Antibody mutations at a strand-and-loop surface of elongation factor 1-beta

This site on elongation factor 1-beta from Candidatus Aenigmatarchaeota archaeon poses a mixed chemical problem. Exposed phenylalanine, leucine and proline side chains lie among acids, lysines and open backbone, so a binder must cover the greasy parts without stranding polar groups away from water. Our binder is an antibody Fv. All structures and outcomes here are computed predictions, untested by experiment.

Target sequence: MGDVAVSLKIMPESPDTDLEKIKEDISKKIEIKDSKIEPLAFGLKALKILIIIPDEGMKNIENEIRSIDGISEVEIESSTVV

Starting design: VH: EVKLQESGAELVKPGASVKLSCKASGYTFTDYAYDWVKQRPGQGLEWIGNIDPENGETNYNEKFKNKATLTVDTSSSTAYMQLSSLTSDDSAVYYCARSPKYDSYKPEDLGYFWGQGTSVTVSS VL: DIVMTQSQKFMSTSVGDRVSITCKASQNVYIVVSWYQQKPGKSPKPLIYWAKFRDTGVPDRFTGSRSGTDFTLTISNVQSEDLADYFCEQHMEYPLTFGAGTKLELK

Co-folded model of the target and the binder:
Amino acid sequence: MGDVAVSLKIMPESPDTDLEKIKEDISKKIEIKDSKIEPLAFGLKALKILIIIPDEGMKNIENEIRSIDGISEVEIESSTVV
Amino acid sequence: EVKLQESGAELVKPGASVKLSCKASGYTFTDYAYDWVKQRPGQGLEWIGNIDPENGETNYNEKFKNKATLTVDTSSSTAYMQLSSLTSDDSAVYYCARSPKYDSYKPEDLGYFWGQGTSVTVSS
Amino acid sequence: DIVMTQSQKFMSTSVGDRVSITCKASQNVYIVVSWYQQKPGKSPKPLIYWAKFRDTGVPDRFTGSRSGTDFTLTISNVQSEDLADYFCEQHMEYPLTFGAGTKLELK
């Protein structure tokens, strides 16, 4: 098919950022297939999510996620045609 | 009061070993990691490695892997660094620093708290 | 290893001035950069963590900022006690690495 499984890493803008709230806000925009919060460095944790989107929709969803309050950076970790 | 007390200055001969200590007080020792940093006169800072006292896990700068051994004694709230096979290049001030753990969530834990440093002089 | 480059070894200033000390990471270190002040014969004193948050007791005239891999420590209204060496450090990945330092001197 034309769908892509995308793993995103979502980084907070401050130590006080509530990553569960950010996960909730993302879920209002797109179905999250899997998620976890994991440490990256010295008090920094990231929200990792797995989403499935049409190949041509990637830039739009990335921009929508970046617009959510409390997010400093969004990185694509992997993308795989499914 | 949060304190890190490092051991006193060392004057040692080439080829010997030395064990530096860093005693913590005023907080729960196992809530933090402990980093060791080298500073030679007139030179910058070099990270040697760190240790998590809760599980004994260490991370070493590859440059120091065969030079330094990091240990802890949780019953005395003390971190240790042993330097082996000393040469004149090992003459420096060595700092211990309390650091946030890799998986810490506490914002107040995110800065280093530095000890006063231990001067090591290797006589040629 | 991530290289932290402080291209200015020395900066000359006058009391009351505003100075900016720069530090560039060789790859993305996100916000996990600290700034330290060190005076002769003393251990480093933490100033900034996570690129922009002042440590306890650090005066408001010290501010940190980030643009991508470029980090800046700005000292507004420089005081005589601010004349010191300033170091950046990344703690995103091992080995942790420091910039070579910038010495702030009086004109």

Heavy- and light-chain residues carry the prefixes H: and L:, and target residues carry none. Numbering runs sequentially along each chain and follows no antibody scheme. Each trial mutates the parent, the best design so far, and is judged against it.

Trial 1. H:Leu110His/L:Tyr94Asp changes a CDR-H3 leucine resting on Pro15 and Gly43, and a CDR-L3 tyrosine that grazes Phe42. The variant is predicted to perform on par with the parent, which stays. The histidine only brushes Phe42 and the aspartate finds no lasting partner, while L:Ile31 gains contact with Leu44, perhaps offsetting the lost packing.

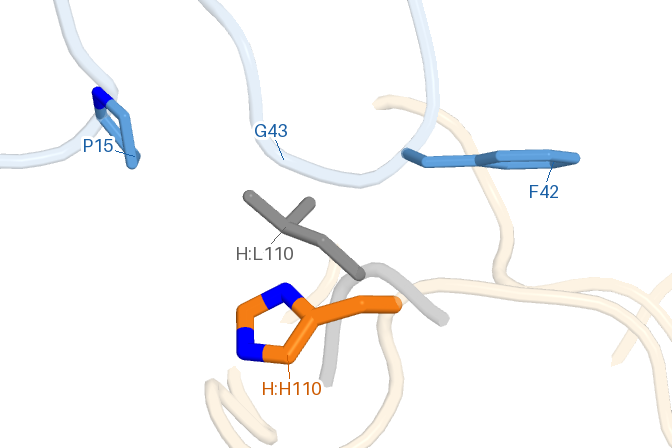
H:Leu110His, with the old side chain in gray, the new in orange, and target residues Pro15, Phe42 and Gly43 in blue. Here and below, any dashes link polar atoms that lie close in one sampled model; the text follows the consensus of the predictions, so the two can differ.

Trial 2. In H:Tyr102Phe/L:Met92Asn, the CDR-H3 tyrosine lies along Pro39, Leu40 and Ala41, hydrogen-bonding to the backbone of the first two, and the CDR-L3 methionine skims Leu40 and Ala41. The pair is expected to make a poorer binder and is dropped. Its placement on the target is uncertain. Either the missing hydroxyl or the more polar L:Asn92 could be responsible.

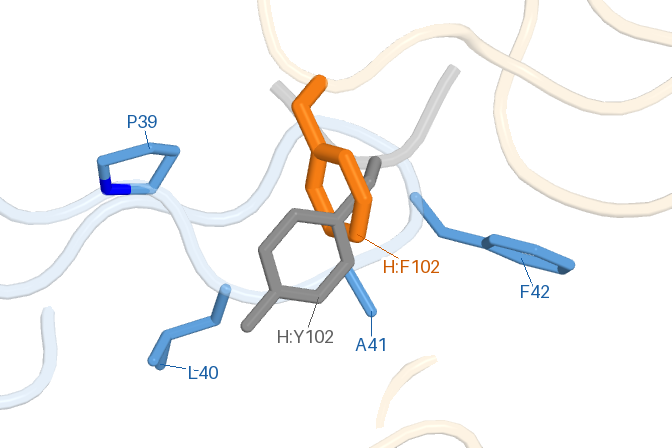
H:Tyr102Phe beside target Pro39, Leu40, Ala41 and Phe42.

Trial 3. L:Tyr30Pro removes a CDR-L1 side chain that touches Met11, Pro12, Leu44, Ser72 and Glu73 and hydrogen-bonds to the Pro12 backbone. With proline in place, the modelled antibody plausibly binds about the same, and the parent stands. No reliable geometry emerges to explain why losing so well-connected a ring is tolerated.

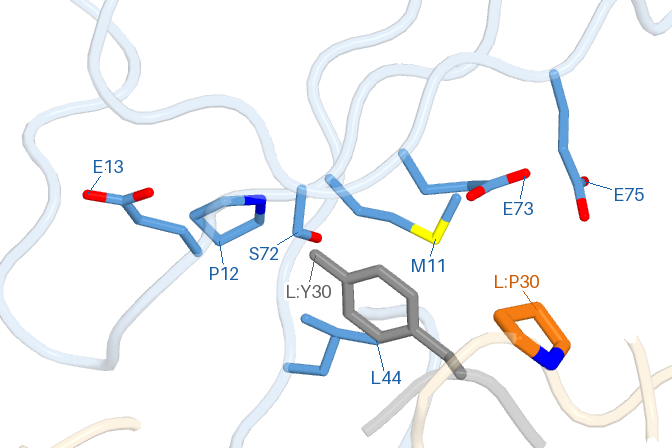
L:Tyr30Pro among target Met11, Pro12, Leu44, Ser72 and Glu73.

Trial 4. H:Pro107Trp/L:Trp50Tyr alters a CDR-H3 proline against Pro15 and a CDR-L2 tryptophan covering Ser14, Pro15 and Leu44. Predicted affinity is conserved, and neither mutation is kept. H:Trp107 scarcely reaches Asp16, while L:Tyr50 holds Pro15 and Leu44 and hydrogen-bonds to the Phe42 backbone. L:Ile31 gains Leu44, but H:Tyr102 loses its packing with Pro39 and L:Phe53 leaves Pro15, so the changes may cancel.

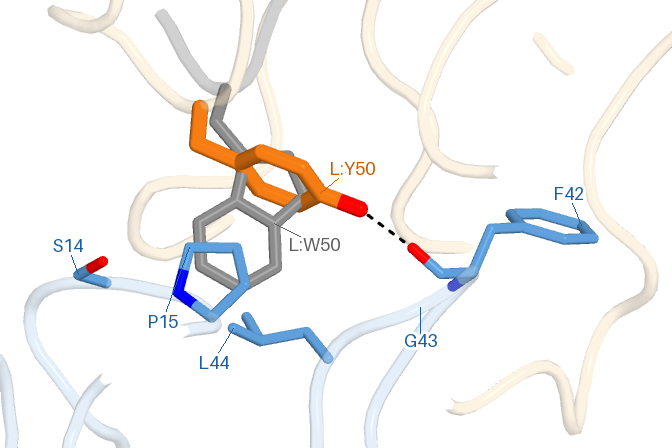
L:Trp50Tyr with target Ser14, Pro15, Phe42 and Leu44.

Trial 5. L:Tyr30Leu/L:Trp50Tyr changes two aromatics that share Leu44 and together cover Met11, Pro12, Ser14 and Pro15. This variant performs worse than the parent in the prediction and is discarded. Its contacts cannot be assigned reliably. Each position has tolerated a change before, so shrinking both may be too much, though leucine itself could be at fault.

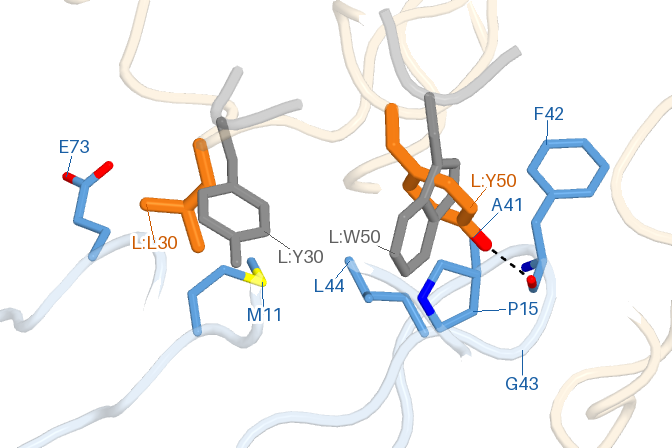
L:Tyr30Leu/L:Trp50Tyr near target Met11, Pro15, Phe42, Leu44 and Glu73.

Trial 6. H:Ser104Leu/L:Tyr30Val replaces a CDR-H3 serine just reaching Gly43 and the tyrosine over Met11 and Pro12. The computed result is likely a poorer binder, so the parent remains. The docking is unresolved. Since proline is tolerated in place of L:Tyr30, ring loss alone is an inadequate explanation; valine's branching or the bulk of H:Leu104 may disturb a loop.

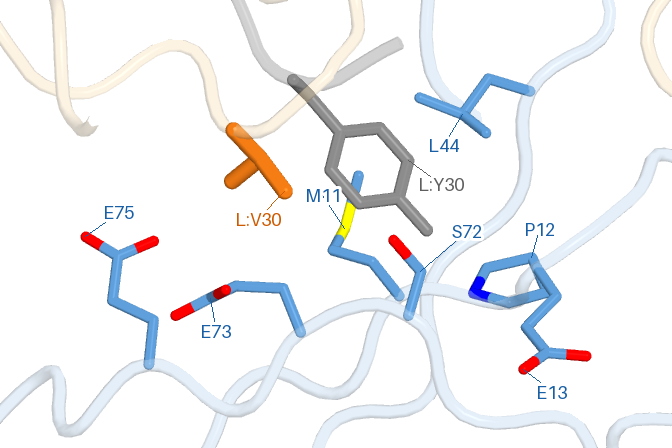
L:Tyr30Val facing target Met11, Pro12, Leu44 and Glu73.

Trial 7. H:Tyr102Trp/H:Tyr105Phe removes the hydroxyls of two CDR-H3 tyrosines, the first hydrogen-bonded to the Pro39 and Leu40 backbone, the second leaning on and bonded to Lys45. So mutated, the antibody is predicted to bind much as before, and the parent is retained. The complex is too uncertain to read, but the result suggests that neither hydroxyl is indispensable.

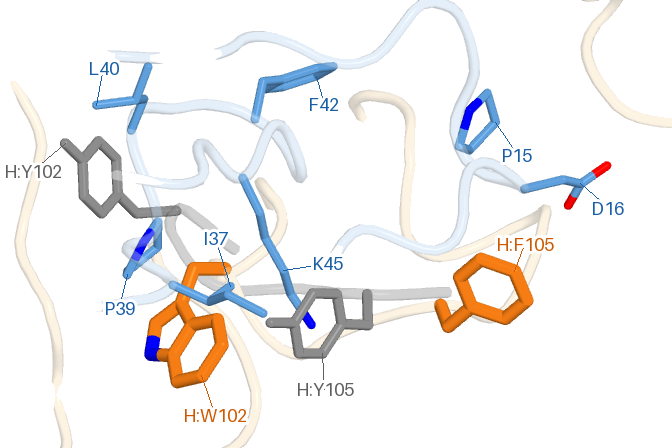
H:Tyr102Trp/H:Tyr105Phe with target Pro15, Asp16, Pro39, Leu40 and Lys45.

Trial 8. H:Pro107Leu changes only the proline that meets Pro15. Modelled affinity is conserved, and the mutation is left behind. Leucine makes the same contact, and L:Trp50 adds a hydrogen bond to the Phe42 backbone. One nonpolar side chain apparently serves as well as another here.

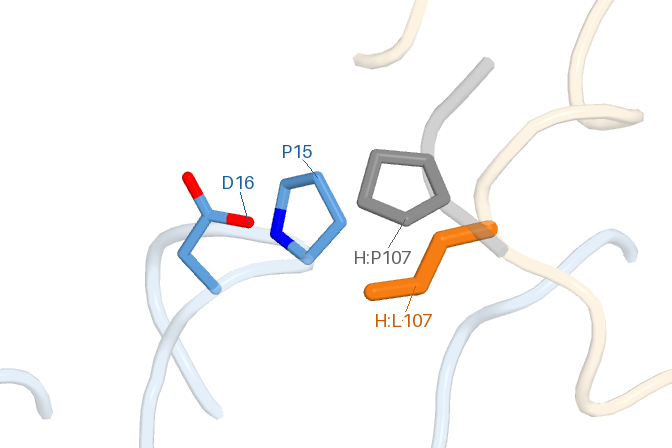
H:Pro107Leu beside target Pro15 and Asp16.

Trial 9. H:Tyr102Leu/L:Met92Glu replaces the tyrosine running from Pro39 to Ala41 and the methionine at the edge of Leu40 and Ala41. The variant is predicted to fare worse than the parent and is set aside. With no dependable structure, I can only suspect the loss of an aromatic ring or the arrival of a charge beside nonpolar residues.

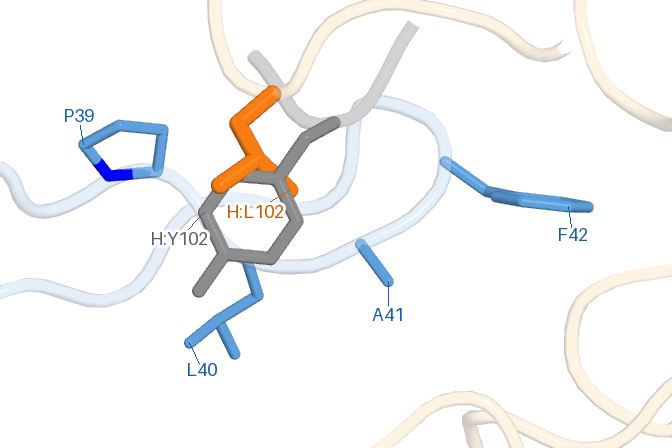
H:Tyr102Leu alongside target Pro39, Leu40, Ala41 and Phe42.

Trial 10. H:Tyr105Leu/H:Pro107Ile changes the residues that meet Lys45 and Pro15, respectively. Expected binding is on par with the parent, which is kept. Both replacements still touch those partners, although the Lys45 hydrogen bond goes, as does the packing of H:Tyr102 with Pro39. That bond probably adds little, as is common where water competes.

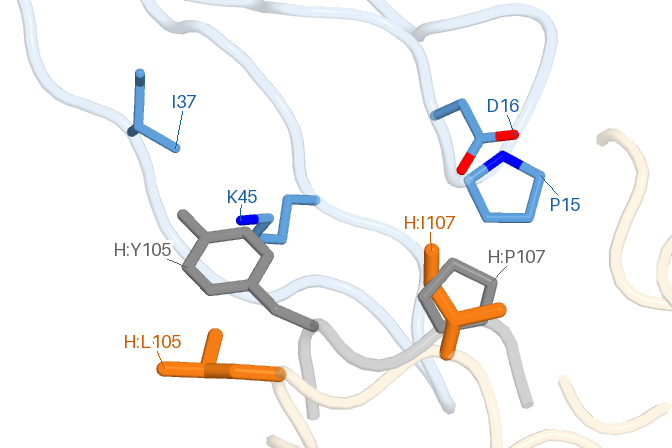
H:Tyr105Leu/H:Pro107Ile near target Pro15, Asp16, Ile37 and Lys45.

Trial 11. H:Asn50Asp/H:Pro100Phe alters two neighbours of Phe42, a CDR-H2 asparagine in glancing contact and a CDR-H3 proline pressed against it. With both in place, the model plausibly binds the same, so neither is adopted. The aspartate has no stable contact, the phenylalanine meets Phe42 and Gly43, and H:Tyr105 gains a hydrogen bond to the Pro15 backbone. Why these additions bring no benefit is unclear.

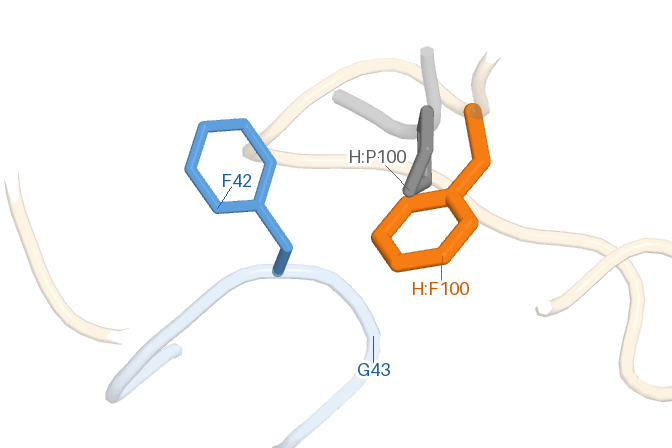
H:Pro100Phe with target Phe42 and Gly43.

Trial 12. H:Leu110Phe/L:His91Leu replaces the leucine on Pro15 and Gly43 and a CDR-L3 histidine against Phe42. Predicted affinity improves, and this variant becomes the parent. H:Phe110 rests on Pro15 and L:Leu91 on Phe42, while L:Ile31 reaches Glu13 and framework L:Tyr49 reaches Pro15. H:Tyr102 gives up packing with Leu40 and Ala41, and H:Tyr105 with Lys45. An aromatic face suits a proline ring, and leucine is cheaper to bury than histidine, so either mutation could account for the gain.

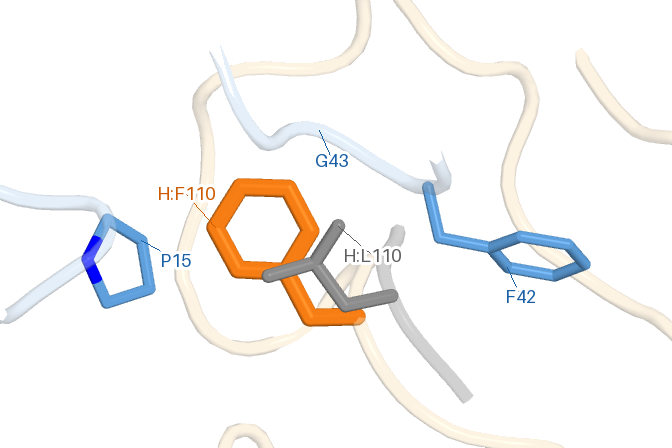
H:Leu110Phe near target Pro15, Phe42 and Gly43.

Trial 13. H:Glu108Lys/L:Met92Leu reverses a CDR-H3 charge that has no persistent target partner and replaces the methionine, now lying against Leu40. The variant is predicted to outperform the parent, and both mutations carry forward. The lysine likewise makes no sustained contact, while L:Leu92 forms a main-chain hydrogen bond with the Ala41 backbone. Leucine may seat the loop for that bond, but lysine could also help through longer-range attraction to the target's acids.

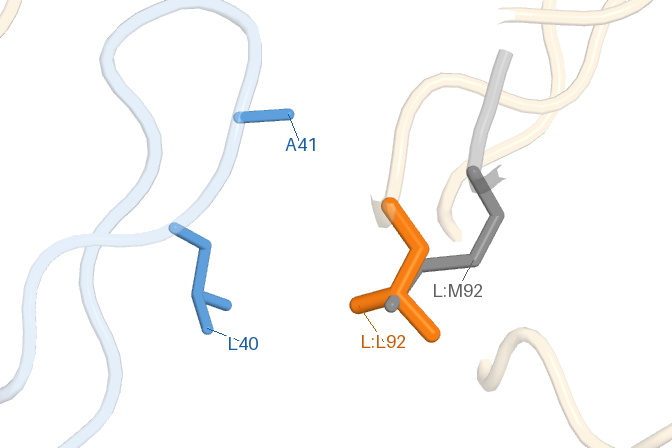
L:Met92Leu beside target Leu40 and Ala41.

Trial 14. L:Ile31Phe enlarges a CDR-L1 residue touching Glu13 and Ser72. This mutation alone gives what is computed to be a far better binder, the new parent. The phenylalanine keeps only Ser72, L:Trp50 gains a hydrogen bond to the Glu13 backbone, and L:Lys52 loses its salt bridge to Glu13. The ring may help settle the tryptophan, though the contacts do not fully explain so large a gain.

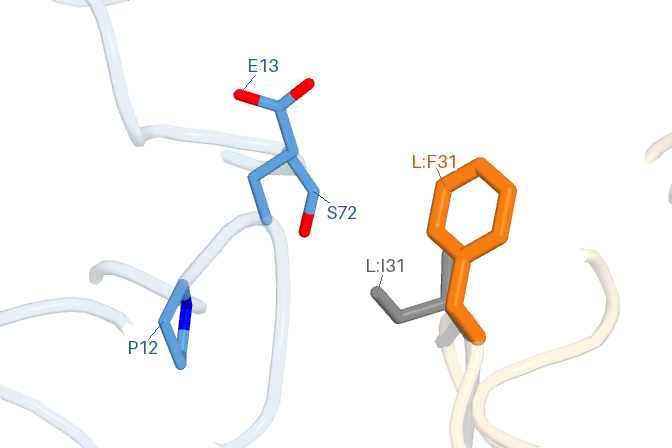
L:Ile31Phe with target Pro12, Glu13 and Ser72.

Trial 15. L:Asn28Phe replaces a CDR-L1 asparagine that hydrogen-bonds to Glu73 in the current parent. With phenylalanine there, the antibody is expected to bind far worse, and the mutation is rejected. No trustworthy arrangement emerges. The ring cannot donate a hydrogen bond and may also crowd the carboxylate.

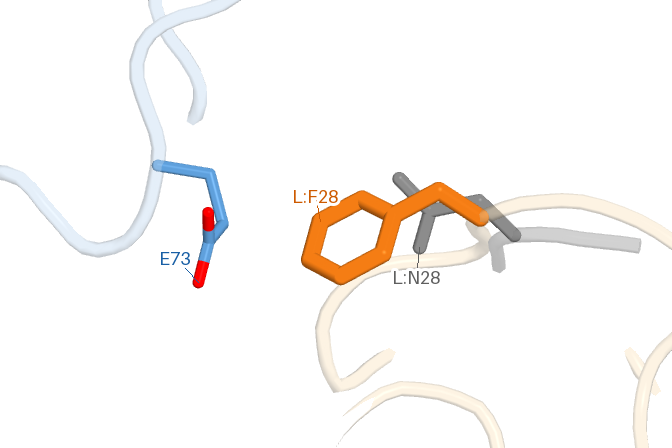
L:Asn28Phe opposite target Glu73.

Trial 16. L:Asn28Leu exchanges the same partner of Glu73 for a nonpolar side chain of similar size. Predicted affinity is compromised, and the asparagine stays. Leucine makes only marginal contact with Glu73. Both replacements thus point to the lost hydrogen bond, with bulk perhaps explaining phenylalanine's heavier penalty.

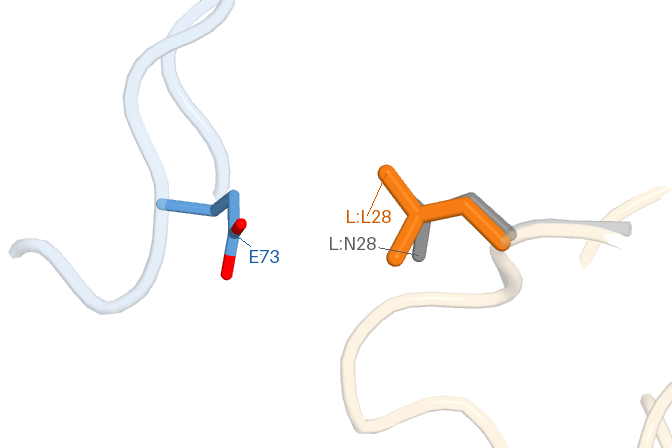
L:Asn28Leu beside target Glu73.

The best design overall comes from trial 14. It carries H:Glu108Lys/H:Leu110Phe/L:Ile31Phe/L:His91Leu/L:Met92Leu, has a confidently modelled interface, and is predicted to bind far better than the start.

Final design: VH: EVKLQESGAELVKPGASVKLSCKASGYTFTDYAYDWVKQRPGQGLEWIGNIDPENGETNYNEKFKNKATLTVDTSSSTAYMQLSSLTSDDSAVYYCARSPKYDSYKPKDFGYFWGQGTSVTVSS VL: DIVMTQSQKFMSTSVGDRVSITCKASQNVYFVVSWYQQKPGKSPKPLIYWAKFRDTGVPDRFTGSRSGTDFTLTISNVQSEDLADYFCEQLLEYPLTFGAGTKLELK

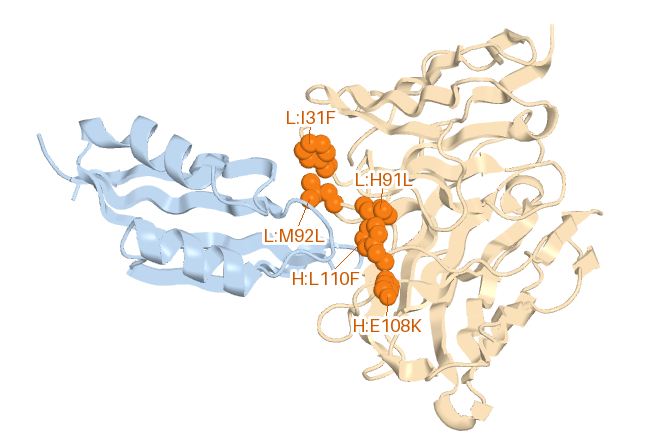
The whole final complex, target in pale blue and binder in pale orange, with side chains that differ from the start as orange spheres.

The predictions favor nonpolar cover for the two target loops bearing Pro15 and Phe42. Pro15 takes aromatic rings from H:Tyr105, H:Phe110, L:Tyr49 and L:Trp50, and the tryptophan also covers Leu44 and hydrogen-bonds to the Pro12 and Glu13 backbone. Phe42 sits among H:Ser99, H:Pro100, H:Phe110, H:Tyr112, L:Leu91 and L:Leu96, while L:Leu92 pairs with the adjacent Ala41 backbone. The clearest single gain is the aromatic L:Phe31 beside Ser72.

At the acidic edge they favor polar partners: L:Asn28 and the salt-bridging L:Arg66 for Glu73, and L:Tyr30 for Glu75. They argue most directly against nonpolar replacements for L:Asn28. Asparagine or glutamate in place of L:Leu92, and leucine or valine in place of L:Tyr30, also look unwise, though these appear only alongside other mutations. Extra bulk at H:Pro100 or H:Pro107 brings no predicted benefit, so added hydrophobic surface seems to pay only at particular positions.